Scientist: The binder covers a surface of strands, a loop and a helix on a YlxR domain-containing protein from Segniliparus rotundus.

The target sequence is MNSRFFDRPGPSAPHVPIRTCVGCRQRMPASALLRTAIVRQEASEVLVLDFSRRLGGRGAWVCPKSACVLAAGRKKAFARALRHPGTVDCSAVLDEVAAIEEQTK

The starting nanobody is QVQLVESGGGLVQAGGTLKLSCAASGSISEIYSRAWYRQAPGKQRELVASITIEGTTVYADSVKGRFTISKDNAENTLYLRMNSLKPEDTAVYYCKAVIGTSGVDYLYWGQGTQVTVSS

Predicted structure:
Amino acid sequence: MNSRFFDRPGPSAPHVPIRTCVGCRQRMPASALLRTAIVRQEASEVLVLDFSRRLGGRGAWVCPKSACVLAAGRKKAFARALRHPGTVDCSAVLDEVAAIEEQTK
Amino acid sequence: QVQLVESGGGLVQAGGTLKLSCAASGSISEIYSRAWYRQAPGKQRELVASITIEGTTVYADSVKGRFTISKDNAENTLYLRMNSLKPEDTAVYYCKAVIGTSGVDYLYWGQGTQVTVSS
Repeated sequence: MNSRFFDRPGPSAPHVPIRTCVGCRQRMPASALLRTAIVRQEASEVLVLDFSRRLGGRGAWVCPKSACVLAAGRKKAFARALRHPGTVDCSAVLDEVAAIEEQTK
Repeated sequence: QVQLVESGGGLVQAGGTLKLSCAASGSISEIYSRAWYRQAPGKQRELVASITIEGTTVYADSVKGRFTISKDNAENTLYLRMNSLKPEDTAVYYCKAVIGTSGVDYLYWGQGTQVTVSS
């Protein structure tokens, strides 16, 4: 294919990266997923939702569905995606995602 | 160091109104998200409402339409206006925030404020 006239993307459209949900393993635009990240709490590290996507460090992406958060927790997928050496408690993330899921029905 | 301090709790009759406040103080670079949680005796702590830096709100189904979360970014203060209170709203209410300080991001909890709704 000759691409010399059409090599450049248009200046008006941002690219949306594709991410994998750590629960269900489906690939979709990042705009359809929630980012999670590790932050500090006293001497511990805890998993939080990163709504603004401005938290530093590695992210783990999950569908806004309780089932995906639970599956990721059972599979230790948050710890693996975040390269976290210990267990990752996802209970607070689960509570917030459940509320989001219910609100969007 | 950052500190979250809740206030505005108390005893109120069913059907009444309370407004909770949570003031954040200390070395704050950015507040990424804030939430209200509650814990009733013998129960696990549960989400009540959350608000993002952009102002997007989420509510637990049990409080939807009765409670309103809001923020004042200039004062680093989070609010929860609770209308039509029921005895089942009786709990200790906690403020939670994810806050950036000097290049490190932290989760903070407040000490909690008691809300008691009498029938």

How do they meet?

Colleague: Both chains are numbered sequentially. The binder's CDR3 lies along the target's strands, CDR1 meets the loop carrying F51 and L55, and CDR2 and the framework reach the helix around E96. Every structure and effect on binding here comes from computation, not experiment.

Scientist: The first design combines I53Q and V98R. In CDR2, I53 grazes target S52 and R54, while V98 in CDR3 rests on V48 and L55. Is this predicted to be the better binder?

Colleague: No, far worse, and no reliable pose emerges. Arginine probably suits that hydrophobic patch poorly, though I53Q could contribute.

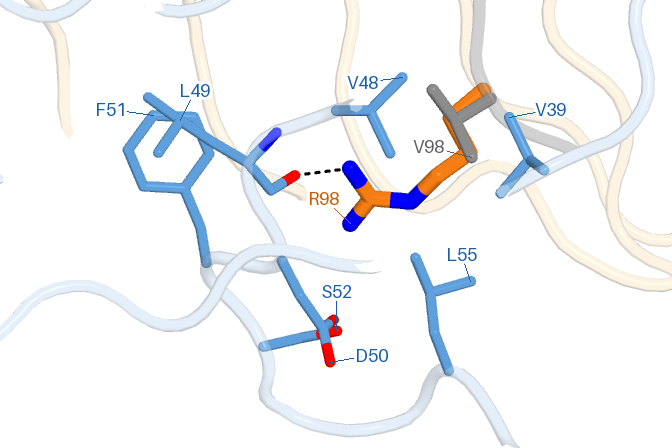
V98R near target V48 and L55, with the old side chain gray, the new one orange and target residues blue. The close-ups each come from a single predicted structure, whose polar contacts are dashed; the description keeps to bonds found in a majority of the models.

Scientist: Take T57Y with V58T, in CDR2. T57 hydrogen-bonds through its backbone to target Q103, and V58 sits against A99 and I100. Would these hurt the grip?

Colleague: Yes, predicted binding weakens. Y57 keeps the bond, while T58 touches I100 and Q103 but leaves A99. A polar group may suit this greasy helix face less well, but neither mutation is isolated.

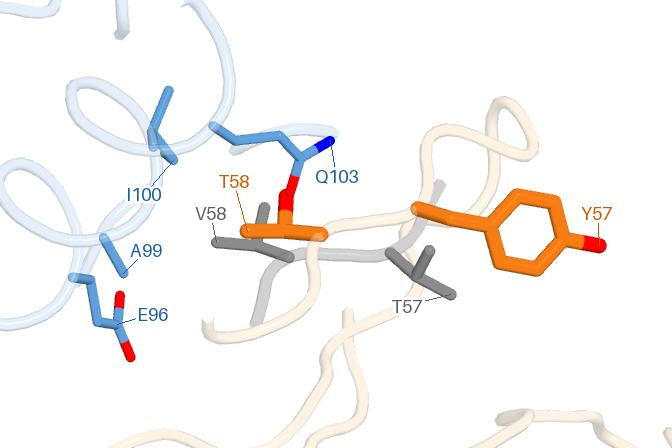
V58T and T57Y with target A99, I100 and Q103.

Scientist: In CDR3, D105 touches target V39 and L55, pairs backbones with R40 and hydrogen-bonds to the G56 backbone. How does D105N alter the interaction?

Colleague: It is predicted to enhance it, making this the current lead. The bond to G56 shifts to the L55 backbone, and binder Y37 loses its bond to target E96. A neutral amide may sit more comfortably than an acid beside hydrophobic residues.

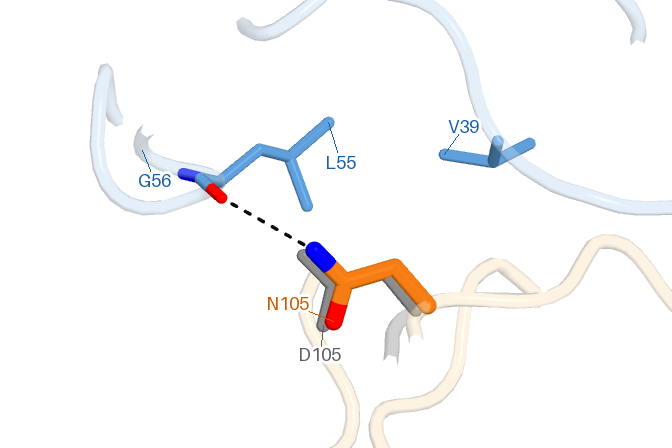
D105N with target V39, L55 and G56.

Scientist: Y32 in CDR1 leans on target R54 and L55. Does Y32N make the association less stable?

Colleague: Yes, in the model. N32 still touches L55 and hydrogen-bonds to D50, S52 and the F51 backbone, but leaves R54, and binder N105 loses its bond to L55. The polar contacts apparently cannot replace the ring's packing.

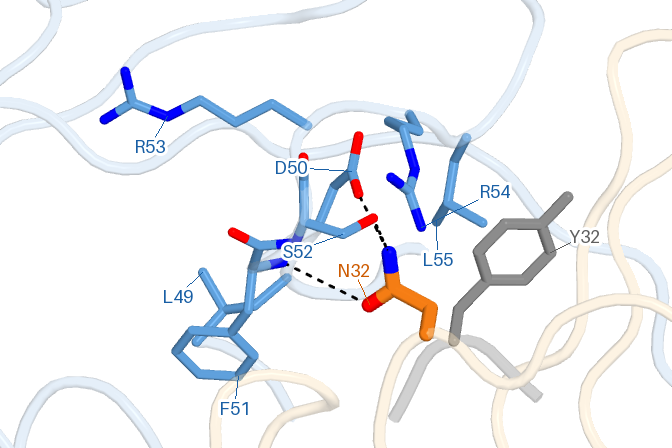
Y32N with target D50, F51, S52, R54 and L55.

Scientist: What about V58F alone, where the valine meets target A99 and I100? Is that stronger than the current lead?

Colleague: Yes, predicted stronger, and it is carried forward. F58 keeps those neighbours and adds F51 and Q103, so the ring probably fills space between loop and helix. Binder Y37 regains its bond to E96, and binder E54 forms one with target S52.

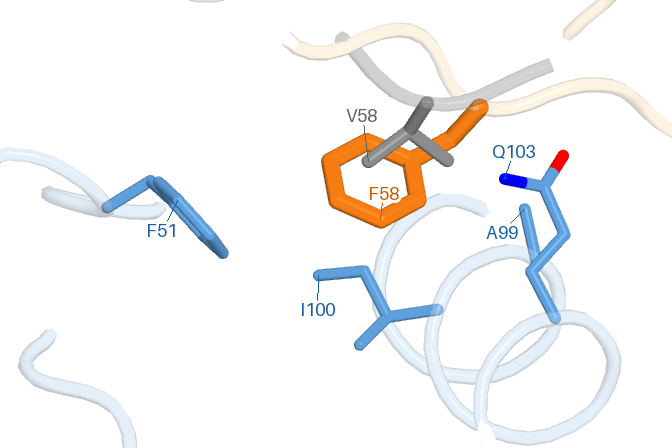
V58F with target F51, A99, I100 and Q103.

Scientist: Binder I53 now rests against target R54. Is I53L predicted to bind better?

Colleague: No, comparably, so I53 stays. Leucine makes the same contact, as might be expected from a similarly sized hydrophobic side chain.

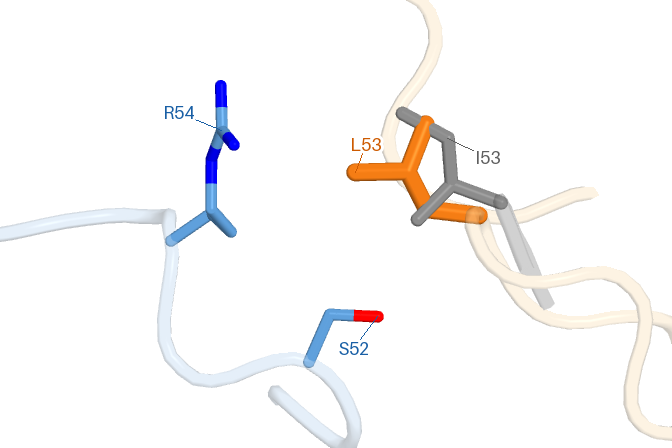
I53L with target S52 and R54.

Scientist: Consider I53E with N105M. I53 touches target R54, while N105 contacts V39 and L55 and bonds to the R40 and L55 backbones. Would the grip suffer?

Colleague: Yes, predicted binding falls sharply. E53 only brushes R54 despite their opposite charges, and binder E54 loses its bond to S52. M105 keeps the packing and backbone pairing but drops the bond to L55. Either mutation could be responsible.

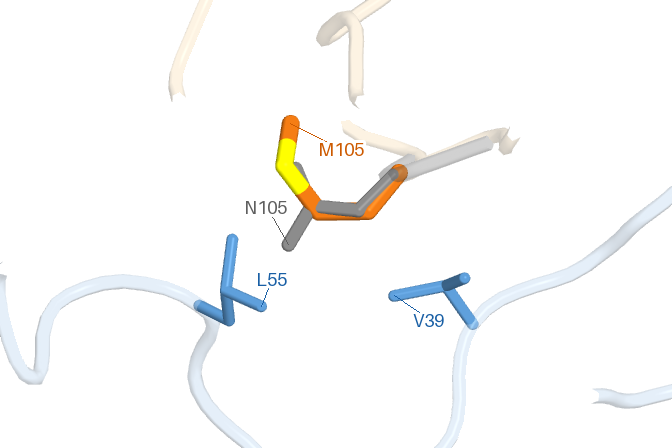
N105M with target V39 and L55.

Scientist: What does Y32Q do to the interaction, replacing the ring that lies on target R54 and L55?

Colleague: It greatly diminishes it in the model. Q32 touches only L55, while binder I53 leaves R54 and binder E54 loses its bond to S52. The ring may help position the neighbouring CDR2.

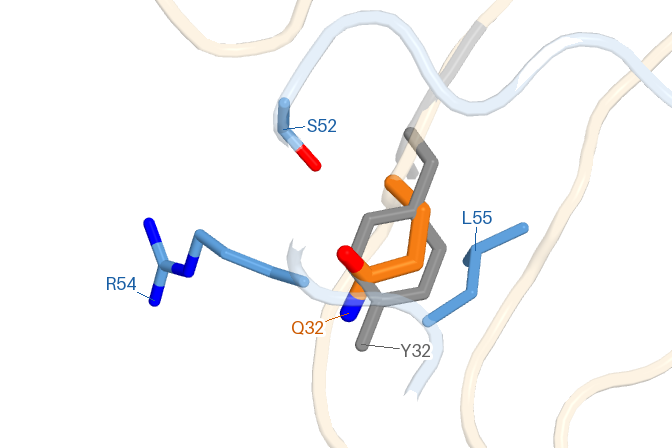
Y32Q with target S52, R54 and L55.

Scientist: Next is Y59G with N105K. In CDR2, Y59 bonds through its backbone to target Q103, and N105 holds V39, R40 and L55. Is the association less stable?

Colleague: No, predicted stability is about the same, and the current lead stands. Both new residues keep the old contacts, though binder Y37 loses its bond to E96. Glycine can supply a backbone bond too, and lysine can donate a hydrogen bond as asparagine does, which may explain the tolerance.

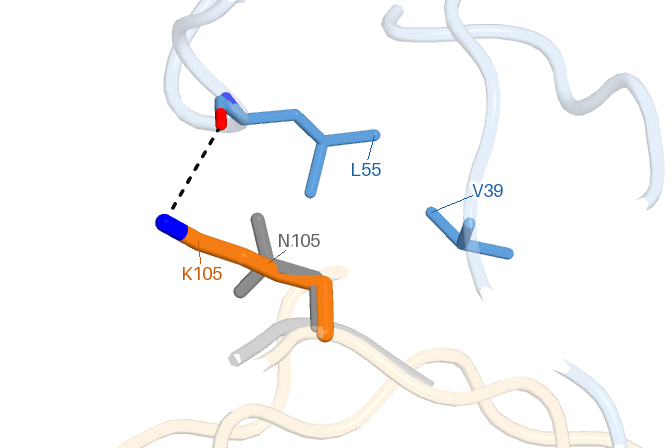
N105K with target V39 and L55.

Scientist: Y32F removes the hydroxyl from the ring on target R54 and L55. Does it bind more strongly than the current lead?

Colleague: No, it is predicted to be equivalent, and Y32 stays. F32 retains both contacts, suggesting that the ring does the work.

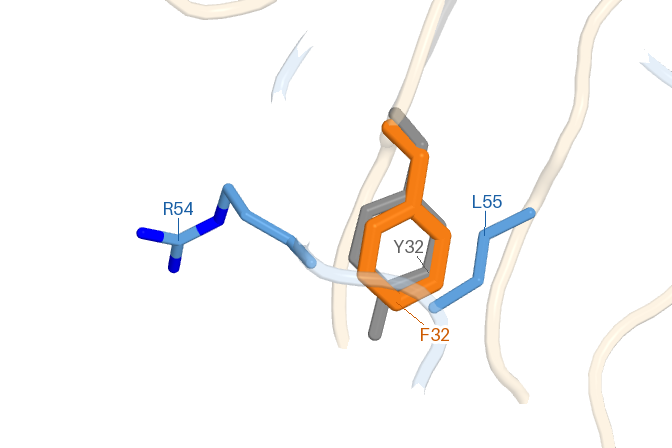
Y32F with target R54 and L55.

Scientist: Suppose Y32N replaces that tyrosine on R54 and L55 again, now with F58 present. Is it predicted to be better?

Colleague: No, far worse. N32 bonds to target D50, S52 and the F51 backbone as before. However, both it and binder I53 leave R54, and the bonds from binder E54 to S52 and N105 to L55 disappear. The disturbance seems to spread across the binding loops.

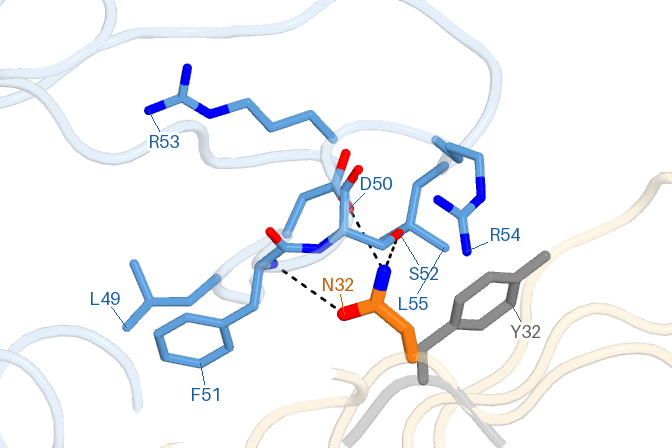
Y32N with target D50, F51, S52, R54 and L55.

Scientist: Would Y32S, a smaller residue in place of the ring against target R54 and L55, hurt the grip?

Colleague: Yes, a large loss is predicted. S32 touches L55 and bonds to D50 and the F51 and S52 backbones, but the same contacts are lost as with asparagine. Again, extra hydrogen bonds seem a poor trade for an aromatic surface.

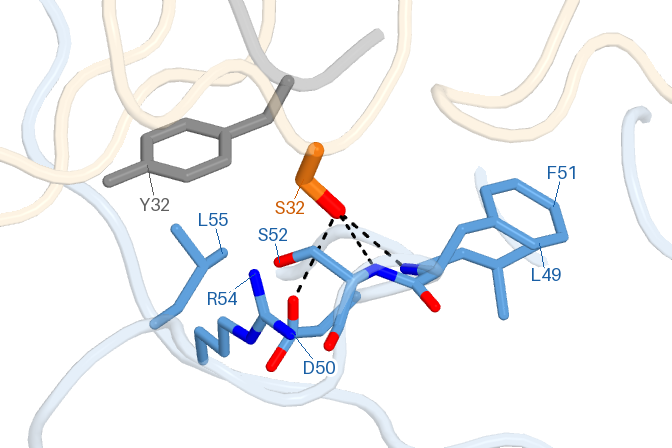
Y32S with target D50, F51, S52, R54 and L55.

Scientist: In CDR2, T52 touches target F51, and the Y59 backbone bonds to Q103. How do T52Y and Y59D together change the interaction?

Colleague: The modelled interaction is enhanced, and this becomes the current lead. Y52 packs against L49 and F51 and hydrogen-bonds to E96, which binder Y37 releases. Binder E54 and T56 also settle against F51, while D59 keeps the backbone bond. Tyrosine plausibly suits a hydrophobic patch bordered by an acid, but the gain belongs to the pair.

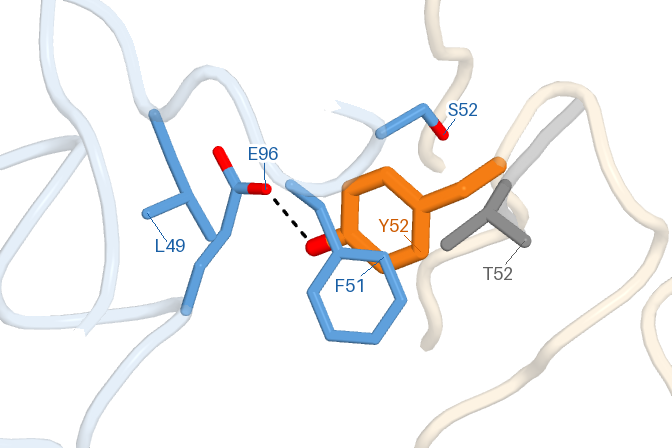
T52Y with target L49, F51 and E96.

Scientist: Binder K96 in CDR3 forms a salt bridge with target E96. Does K96R destabilise the association?

Colleague: No, computed stability hardly changes, and K96 stays. Arginine preserves the bridge, so either positive side chain seems adequate.

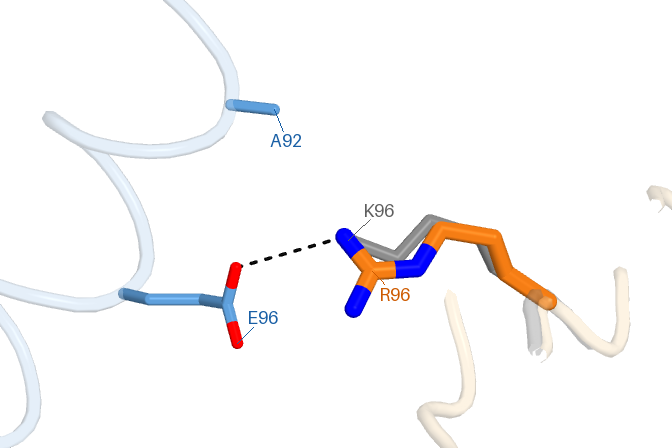
K96R with target A92 and E96.

Scientist: Now take F58I with N105Y. F58 contacts target F51, A99, I100 and Q103, and N105 holds V39, R40 and L55. Is this stronger than the current lead?

Colleague: No, predicted weaker. I58 gains E96 but leaves A99 and Q103, and binder T57 loses its bond to Q103. Y105 gives up V39 and the bond to L55. Poorer fit at either position could explain it.

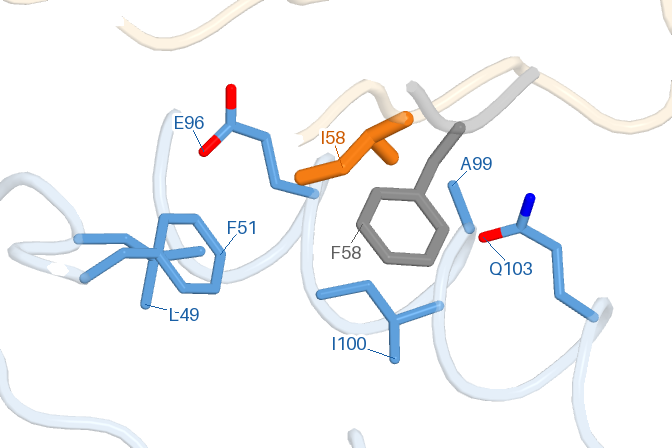
F58I with target F51, E96, A99, I100 and Q103.

Scientist: In CDR2, E54 touches target F51 and hydrogen-bonds to S52. Is E54D predicted to be the better binder?

Colleague: No, comparable, so E54 stays. The shorter D54 loses the bond and only skims F51, while binder I53 picks up S52. That bond may contribute little.

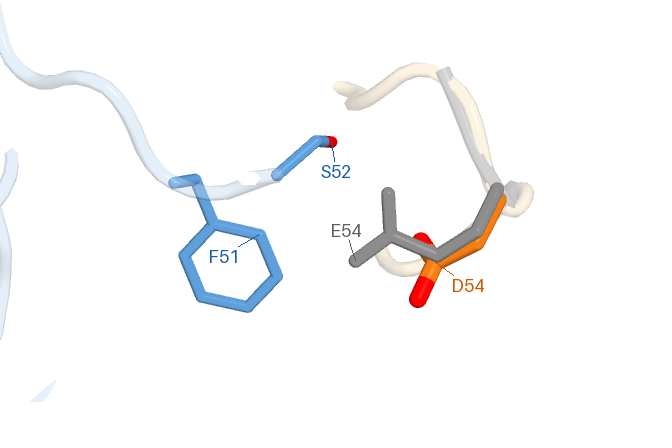
E54D with target F51 and S52.

Scientist: Which design is best overall?

Colleague: The one carrying T52Y, V58F, Y59D and D105N. It is predicted to bind far better than the start, with a confidently modelled interface.

Its sequence is QVQLVESGGGLVQAGGTLKLSCAASGSISEIYSRAWYRQAPGKQRELVASIYIEGTTFDADSVKGRFTISKDNAENTLYLRMNSLKPEDTAVYYCKAVIGTSGVNYLYWGQGTQVTVSS

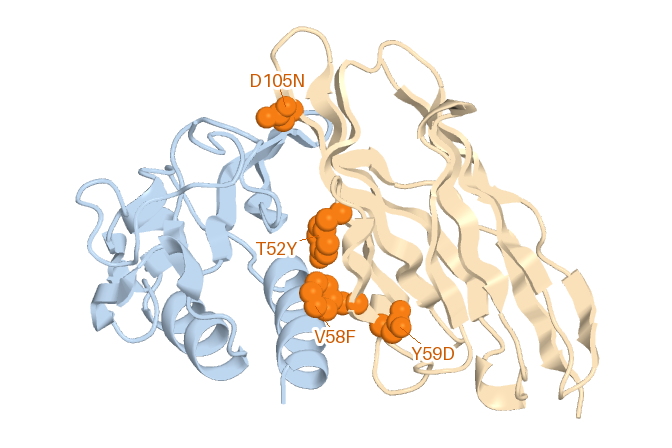
The final complex, with the target pale blue, the binder pale orange and side chains that differ from the start as orange spheres.

Scientist: What does this target want from a binder?

Colleague: The predictions favor aromatic packing around its loop and helix. That means tyrosine or phenylalanine at binder position 32 against target R54 and L55, phenylalanine at 58 between F51 and the helix, and probably tyrosine at 52 reaching L49, F51 and E96. At binder 105 they favor asparagine over aspartate, beside the CDR3 backbone pairing with target R40.

The best design also keeps hydrophobic residues at binder 53 and 98, a positive charge at 96 facing target E96, and the salt bridge from binder E30 to target R54. Position 59 appears permissive, probably because it binds through its backbone. The predictions argue most clearly against polar replacements for the ring at 32. Charges at 53 or 98 and smaller residues at 58 also look risky, though that evidence comes only from paired mutations.